Target, the Shewanella flagellar chaperone FliT: MTTTEQQVLIDDLDATSEQCKTVLNRLKNKNDIEEFDELVLNLQELVTKRQNLLNVLIADDSFVQRDYLERQLELTLSLEVKAKLVLNSLHSEIHLGKKNQRQVNVYKSIDSDR

Starting antibody Fv, with each chain numbered sequentially: VH: QVQLQESGPGLVKPSETLSLTCTVSGGSISNFKHYWGWIRQPPGKGLEWIGSIFYSGSTDYNPSLKSRVTISVDTSKNQFSLKMNSMTAADTAVYYCARGIQPFIFFSSLYRNYAVQYWGQGTLVTVSS VL: QSALTQPPSVSGAPGQRVAISCTGSSANIGTGSFVHWYQQLPRTAPKLLIYGNGLRYSGVPDRFSGSQSGTSASLVITGLQPEDEADYFCQSNDRIQNSIVFGTGTKVTVL

Co-folded model of the target and the binder:
Amino acid sequence: MTTTEQQVLIDDLDATSEQCKTVLNRLKNKNDIEEFDELVLNLQELVTKRQNLLNVLIADDSFVQRDYLERQLELTLSLEVKAKLVLNSLHSEIHLGKKNQRQVNVYKSIDSDR
Amino acid sequence: QVQLQESGPGLVKPSETLSLTCTVSGGSISNFKHYWGWIRQPPGKGLEWIGSIFYSGSTDYNPSLKSRVTISVDTSKNQFSLKMNSMTAADTAVYYCARGIQPFIFFSSLYRNYAVQYWGQGTLVTVSS
Amino acid sequence: QSALTQPPSVSGAPGQRVAISCTGSSANIGTGSFVHWYQQLPRTAPKLLIYGNGLRYSGVPDRFSGSQSGTSASLVITGLQPEDEADYFCQSNDRIQNSIVFGTGTKVTVL
Repeated sequence: MTTTEQQVLIDDLDATSEQCKTVLNRLKNKNDIEEFDELVLNLQELVTKRQNLLNVLIADDSFVQRDYLERQLELTLSLEVKAKLVLNSLHSEIHLGKKNQRQVNVYKSIDSDR
Repeated sequence: QVQLQESGPGLVKPSETLSLTCTVSGGSISNFKHYWGWIRQPPGKGLEWIGSIFYSGSTDYNPSLKSRVTISVDTSKNQFSLKMNSMTAADTAVYYCARGIQPFIFFSSLYRNYAVQYWGQGTLVTVSS
Repeated sequence: QSALTQPPSVSGAPGQRVAISCTGSSANIGTGSFVHWYQQLPRTAPKLLIYGNGLRYSGVPDRFSGSQSGTSASLVITGLQPEDEADYFCQSNDRIQNSIVFGTGTKVTVL
């Protein structure tokens, strides 16, 4: 992809990320059961879209914006925490262990000594 | 289009060292997203990962082979290499070089999930006296 | 040495559904570790089919799908075609050994 085509995907991805935040904030607030189910379905669709867009960028050999991908990993962790909090308030069976570990992203492992 | 090609001797004597080189064409080896690996397959059998290297020189090895394997990268030649010491008949196999990528997976963004995107053609290495 | 376990073979008639299982451990399937799938035609290198959480690689028909639960994964081929006759391998990443692990392989025969 060209740099312009990559930017179109980045803009779509950023907009999708903002929609994820909006849906999570609405899920945090008290809603009726039918609206809640609709919001959960919407969140699933948005998360899937975000994942697909990121994988298009990752698969593009000409996309080399490491800082953007690292920021997306950090944002994803924030969205995951918010999603767990909303889902835990409804259902306590979600078991994603939180370790006292400060690993930032998978790409940091490549920075070891050569 | 990215292509990977193995080169090296097809015949190695027992106890000697195998040396293979993978030449990358149609793209650069210097990319933080890519995990360059060596995988082997004995005739008629399954696949075994030997090890992998990032363009930075950082390596990971199969624990069962680590004591006799060295993988290196030469970014100026767009190549990475395998050396395997103390070859035996059990090491007879087709050797592949490979390029791995890490997909993005929600709720798993901190975990390694490398998949092998591109494979070389493979080169048969026979260990025989 | 710790390969993922697959059945040695499965078979089906054209148009049928076949499923290939892949069984590992808590260190290499589940809890953030996902299974990728490869097709190997005779005398050729493997090629990527399914990766991540069921994503199809470019050019792979939608009759191929992948899923996982617990420490096991499954590749499903619907509408089986003669060209699907091949060896299939699963693969994951072991979180403890920091290694890539392949399955034992499954031969799919089209009757």

Every structure and binding outcome here is computed, and none is measured.

Heavy Pro103 grazes target Asn55 and Ile58, while light Asn53 has no stable contact. True or false: heavy P103L + light N53D changes predicted binding very little?

Result: False; predicted binding improves, and this becomes the template, the best design so far and the base for further mutations. The pose shifts, heavy Leu103 packs against target Asn55, and light Asp53 brushes target Thr48, Gln51 and Asn52. Closer packing may help, but neither mutation can be credited alone.

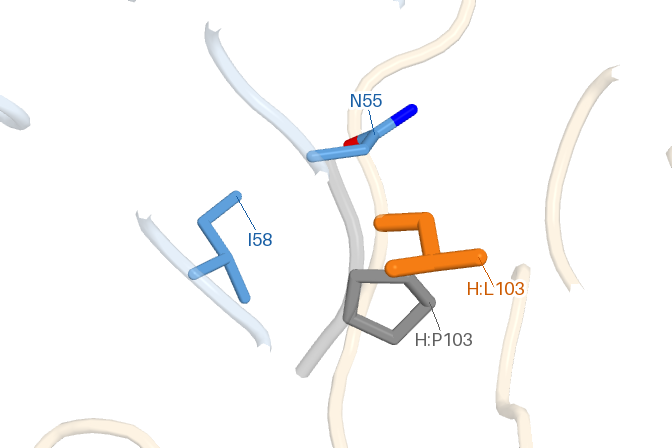
Heavy P103L beside target Asn55 and Ile58, with the old side chain gray, the new orange and the target blue. Here and below, any dashes link polar atoms that lie close in one sampled model; a bond that most other predictions lack is treated as absent in the text.

Heavy Ile101 rests on target Ile58 and Ala59, light Phe34 on target Gln51, and heavy Ser30 has no steady partner. Does heavy S30T + heavy I101V + light F34W gain or lose predicted affinity?

Result: It loses predicted affinity, so the template stays. Light Trp34 still meets target Gln51, but heavy Val101 reaches only target Ile58. Reduced packing may outweigh hydrogen bonds gained elsewhere.

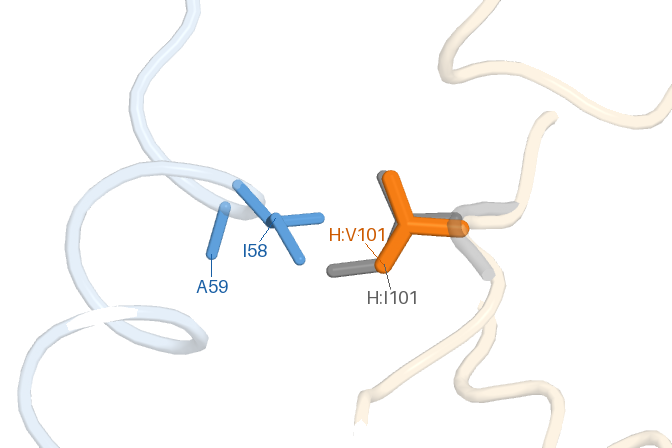
Heavy I101V beside target Ile58 and Ala59.

Heavy Tyr111 makes no lasting target contact. How would you characterise the effect of heavy Y111R?

Result: Neutral; modelled binding is unaltered and the template stays. Arginine finds no partner either, which probably explains the indifference.

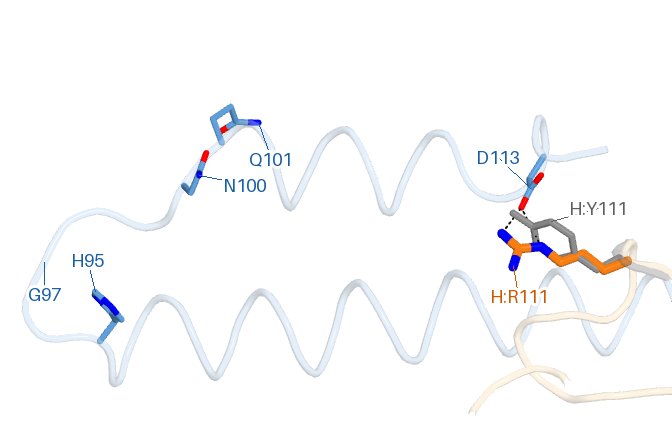
Heavy Y111R with target His95, Asn100 and Gln101.

Heavy Phe32 lies against target Arg66 and Leu69, while heavy Tyr111 and light Asn98 lack stable contacts. Is binding up, down or flat after heavy F32L + heavy Y111F + light N98S?

Result: Down, by prediction, and the design is dropped. Heavy Leu32 keeps target Arg66 but loses Leu69, the likeliest cause, since the other mutated sites remain unengaged.

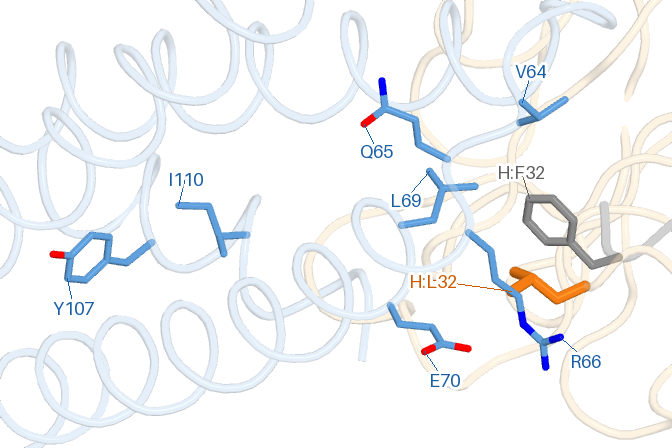
Heavy F32L with target Val64, Arg66 and Leu69.

Heavy Phe104 contacts target Leu54, Ile58, Gln72 and Leu73, heavy Tyr55 grazes target Arg66, and heavy Phe54 has no steady partner. What does heavy F54G + Y55F + F104M do to affinity?

Result: It leaves predicted affinity about unchanged, so the template stays. Heavy Met104 packs against target Gln51, Leu54 and Thr76 and keeps the backbone hydrogen bond to target Asn55. A flexible nonpolar side chain apparently can replace the ring.

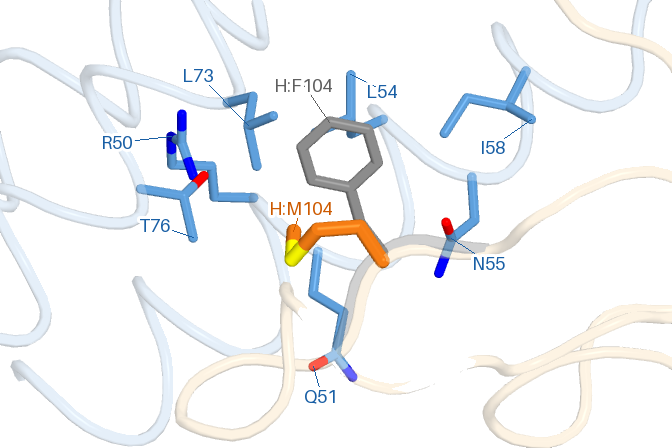
Heavy F104M with target Gln51, Leu54, Asn55 and Thr76.

Heavy Ile101 sits against target Ile58 and Ala59. What happens to binding with heavy I101P?

Result: Predicted binding gets much weaker, and isoleucine stays. Proline misses target Ala59, as valine does, and light Tyr51 leaves target Asn55. Proline's backbone constraint may account for the larger penalty.

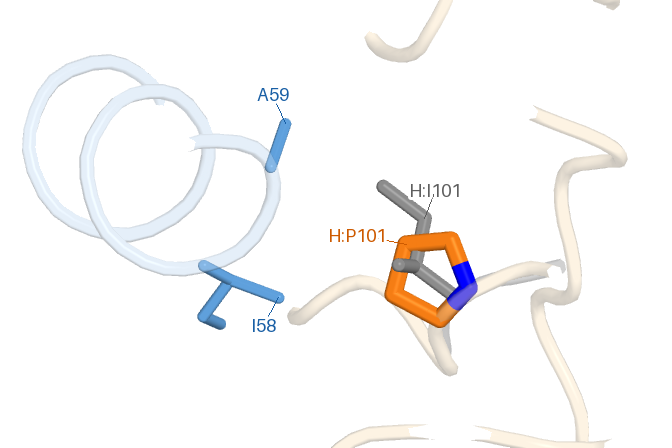
Heavy I101P beside target Ile58 and Ala59.

Neither heavy Phe54 nor heavy Tyr111 steadily touches the target. True or false: heavy F54Y + Y111L changes predicted binding very little?

Result: True, and the template stays. Both replacements also lack stable contacts, suggesting these positions contribute little.

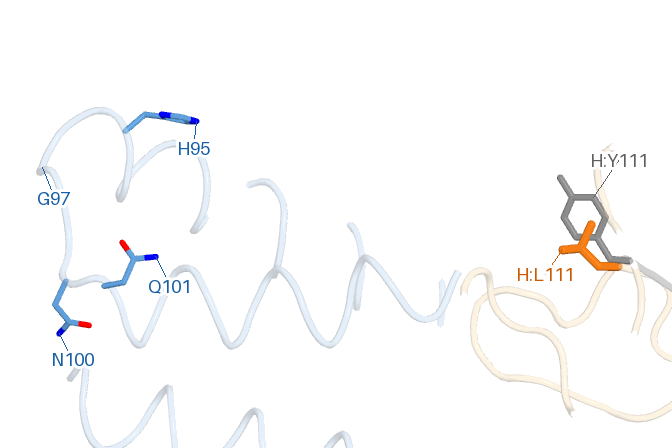
Heavy Y111L with target His95, Asn100 and Gln101.

Heavy Phe106 nestles among target Val47, Thr76, Leu79, Glu80 and Ala83. Does the heavy F106T design gain or lose affinity?

Result: It loses predicted affinity and is dropped. Threonine keeps the backbone hydrogen bond to target Gln51 but packs only against target Val47 and Glu80. It seems too small and polar for this largely nonpolar patch.

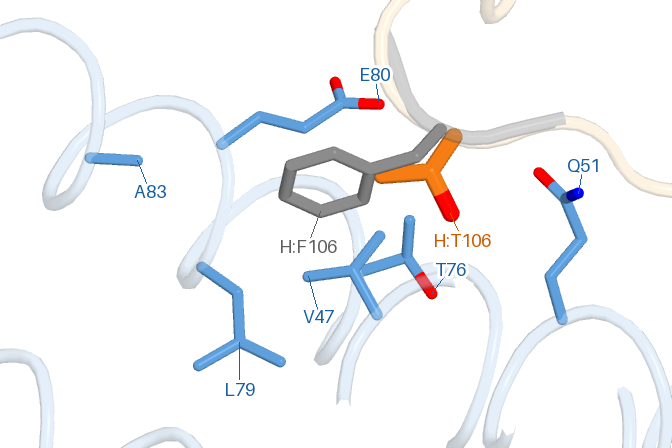
Heavy F106T with target Val47, Leu79, Glu80 and Ala83.

Heavy Phe104 spans target Leu54, Ile58, Gln72 and Leu73. How would you characterise the effect of heavy F104V?

Result: Favourable; modelled binding improves, giving a new template. Valine retains only the packing with target Leu54 and the backbone bond to target Asn55. However, new hydrogen bonds join the heavy Ser109 backbone to target Glu80 and light Asp53 to target Asn52. A compact, branched residue may let the surrounding loops settle better than phenylalanine or methionine does.

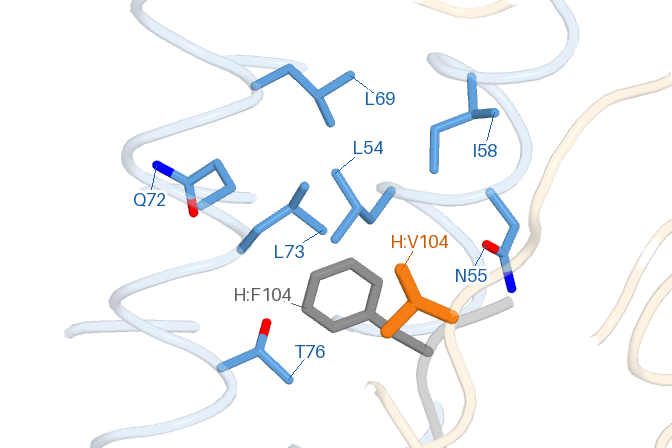
Heavy F104V with target Leu54, Asn55, Ile58 and Leu73.

Heavy Phe32 covers target Val64, Arg66 and Leu69, while light Gly30 has no stable contact. Is binding up, down or flat after heavy F32S + light G30A?

Result: Predicted binding is down, so the template stays. Heavy Ser32 disengages, and heavy Lys33 loses its hydrogen bonds to the target backbone at Ile58 and Asp60. The ring probably helps hold its neighbour in place.

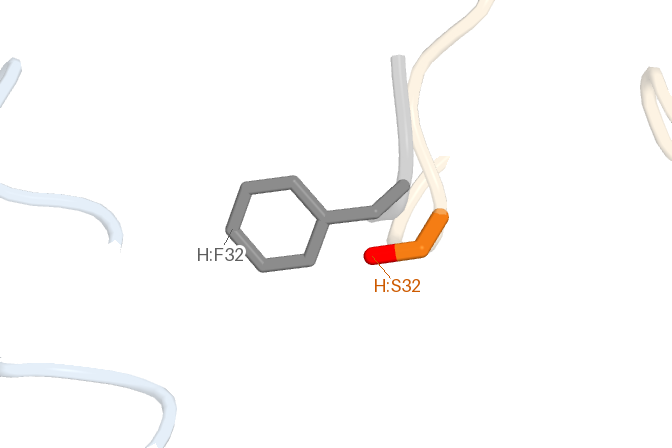
Heavy F32S, with the old binder overlaid on the new pose and no target residue near enough to draw.

Heavy Tyr55 hydrogen-bonds to target Arg66, and heavy Phe106 contacts target Val47, Leu79, Glu80 and Ala83. What does heavy Y55W + F106L do to affinity?

Result: It lowers predicted affinity and is dropped. Heavy Trp55 has no steady partner, and heavy Leu106 trades target Ala83 for Thr76. Either the missing hydroxyl or the missing ring could be responsible.

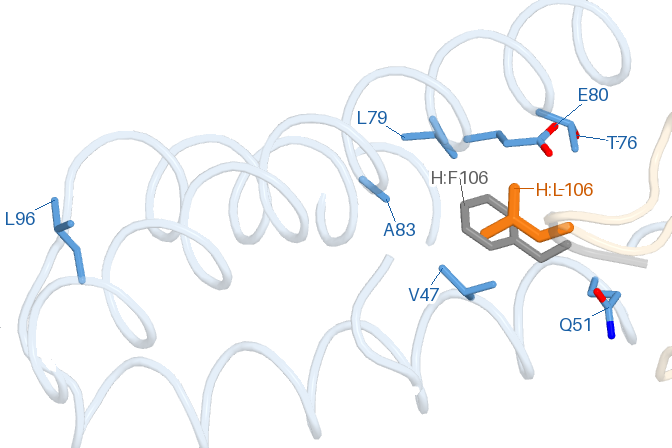
Heavy F106L with target Val47, Thr76, Leu79 and Ala83.

With heavy Phe106 on that same patch, what happens to binding after heavy F106I?

Result: Computed binding gets weaker, and phenylalanine stays. Isoleucine reaches target Thr76 but misses Leu79 and Ala83, while heavy Ser109 loses its backbone bond to target Glu80 and heavy Leu110 leaves target Leu77. Being nonpolar seems insufficient without the ring's reach.

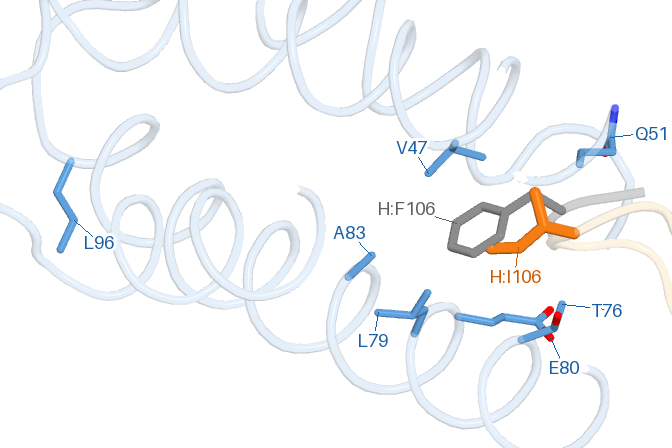
Heavy F106I with target Val47, Thr76, Leu79 and Ala83.

Heavy Gln102 grazes target Ile58, heavy Val104 engages target Leu54 and Asn55, and heavy Tyr111 has no lasting contact. True or false: heavy Q102V + V104N + Y111E changes predicted binding very little?

Result: False; predicted binding deteriorates sharply, and the template stays. The pose shifts and heavy Asn104 loses steady contact, while heavy Val102 still grazes target Ile58. A polar amide may suit target Leu54 poorly, though that mutation is not isolated.

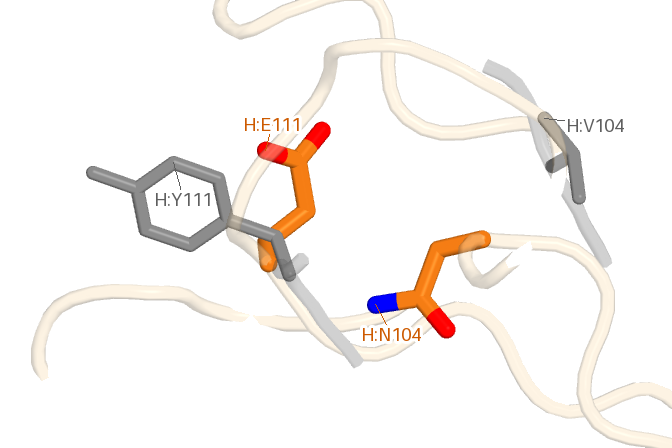
Heavy V104N + Y111E, with the old binder overlaid on the new pose and no target residue near enough to draw.

Heavy Phe107 lies on target Glu80, Ala83 and Lys84. Does the heavy F107L design gain or lose affinity?

Result: Neither; predicted affinity is roughly conserved, and the template stays. Leucine packs against target Glu80, Lys84 and Ile110 and preserves the backbone bond to that glutamate, so the ring appears dispensable here.

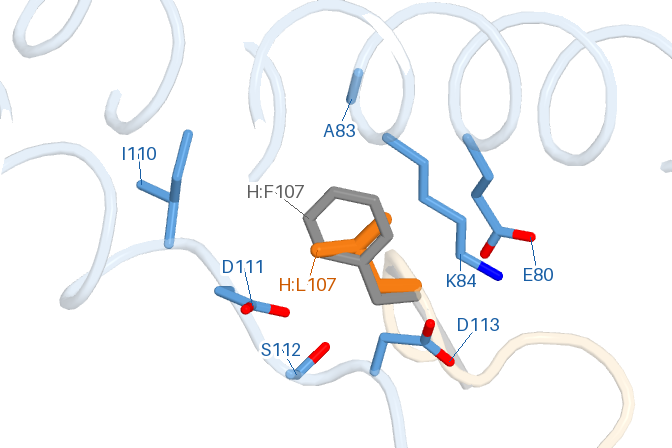
Heavy F107L with target Glu80, Ala83, Lys84 and Ile110.

Heavy Ile105 brushes target Gln51 and Glu80, heavy Ser108 brushes the same glutamate, and light Ser33 has no stable contact. How would you characterise heavy I105K + heavy S108L + light S33L?

Result: Favourable; predicted binding improves, and all three mutations enter the template. The contacts are essentially unchanged and do not explain the gain.

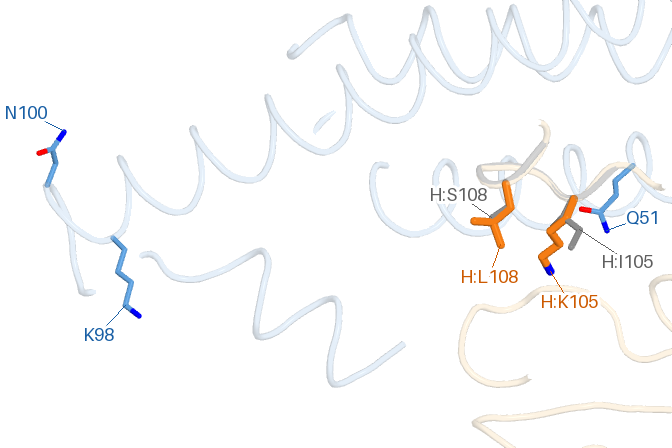
Heavy I105K + S108L with target Gln51, Lys98 and Asn100.

Heavy Val104 engages target Leu54 and Asn55, heavy Leu108 grazes target Glu80, and light Leu55 rests on target Asn52 and Val56. Is binding up, down or flat after heavy V104P + heavy L108Y + light L55Y?

Result: Down in the model, so the template stays. In a shifted pose, heavy Pro104 meets target Gln51 and Ile58 instead. Light Tyr55 keeps only target Val56, and light Asp53 loses its bond to target Asn52. Proline lacks a backbone NH, which may explain the lost bond to target Asn55, but the other mutations could share the blame.

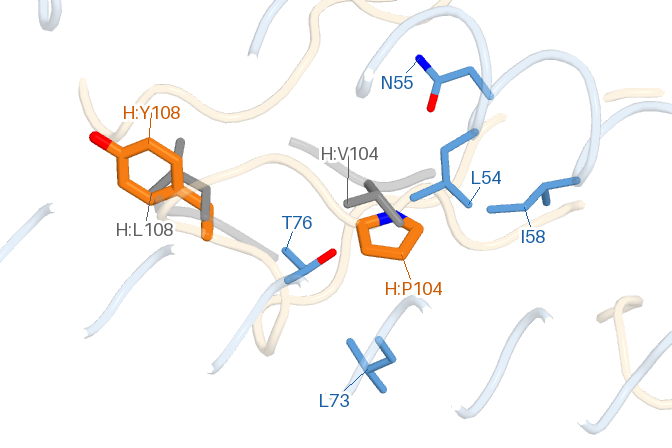
Heavy V104P + L108Y with target Leu54, Asn55 and Ile58.

Heavy Val104 packs against target Leu54, light Asp53 hydrogen-bonds to target Asn52, and heavy Arg112 has no steady partner. What does heavy V104F + heavy R112Q + light D53N do to affinity?

Result: It lowers predicted affinity and is dropped. Heavy Phe104 adds target Ile58, Leu73 and Thr76, and heavy Gln112 grazes target Asn100. Yet light Asn53 only brushes the target, and heavy Ser109 loses its backbone bond to target Glu80. The extra packing apparently fails to repay the lost hydrogen bonds.

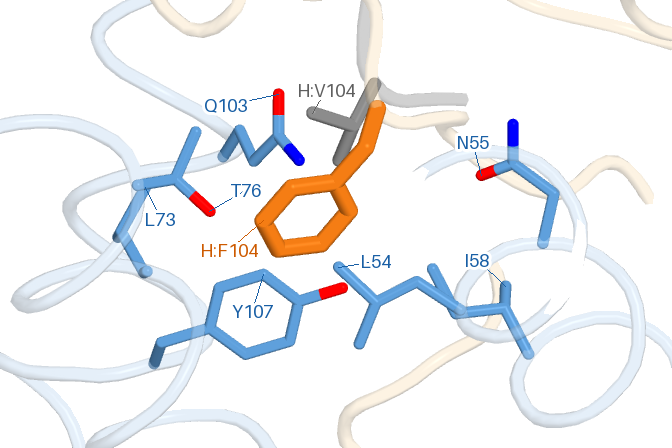
Heavy V104F with target Leu54, Ile58, Leu73 and Thr76, the old binder overlaid on the new pose.

The best design carries heavy P103L + F104V + I105K + S108L and light S33L + N53D. It is predicted to bind far better than the starting antibody, with a confidently modelled interface.

Its sequence: VH: QVQLQESGPGLVKPSETLSLTCTVSGGSISNFKHYWGWIRQPPGKGLEWIGSIFYSGSTDYNPSLKSRVTISVDTSKNQFSLKMNSMTAADTAVYYCARGIQLVKFFLSLYRNYAVQYWGQGTLVTVSS VL: QSALTQPPSVSGAPGQRVAISCTGSSANIGTGLFVHWYQQLPRTAPKLLIYGDGLRYSGVPDRFSGSQSGTSASLVITGLQPEDEADYFCQSNDRIQNSIVFGTGTKVTVL

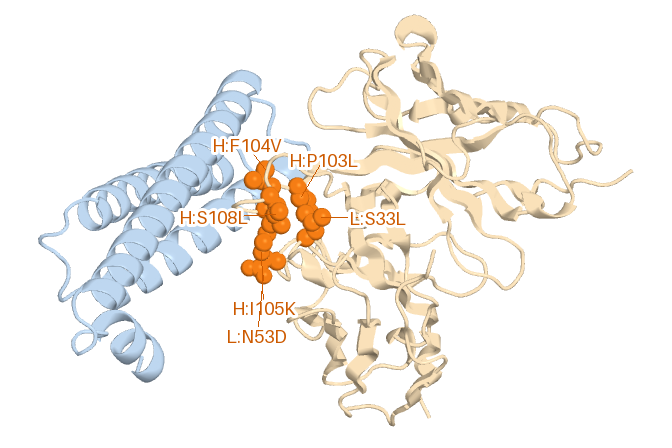
The final complex, with the target pale blue, the binder pale orange and mutated side chains as orange spheres.

What does FliT want from a binder? The predictions favor an interface led by the third heavy-chain binding loop. They prefer isoleucine at heavy 101 against target Ile58 and Ala59, compact valine at heavy 104 against target Leu54, and phenylalanine at heavy 106 reaching target Val47, Leu79 and Ala83. Heavy Leu103 adds packing, and the loop's backbone hydrogen-bonds to target Gln51, Asn55 and Glu80. Heavy 107 accepts phenylalanine or leucine, and heavy 54 and 111 tolerate several replacements.

Around that loop, the models favor heavy Phe32 on target Val64, Arg66 and Leu69, with heavy Lys33 bonding to the nearby target backbone and heavy Arg99 pairing with target Asp61. Light Asp53 and Leu55 meet target Asn52. The predictions argue against shrinking heavy 32, 101 or 106 and against proline at heavy 101. Less certainly, because other mutations accompany them, they also disfavor proline or asparagine at heavy 104.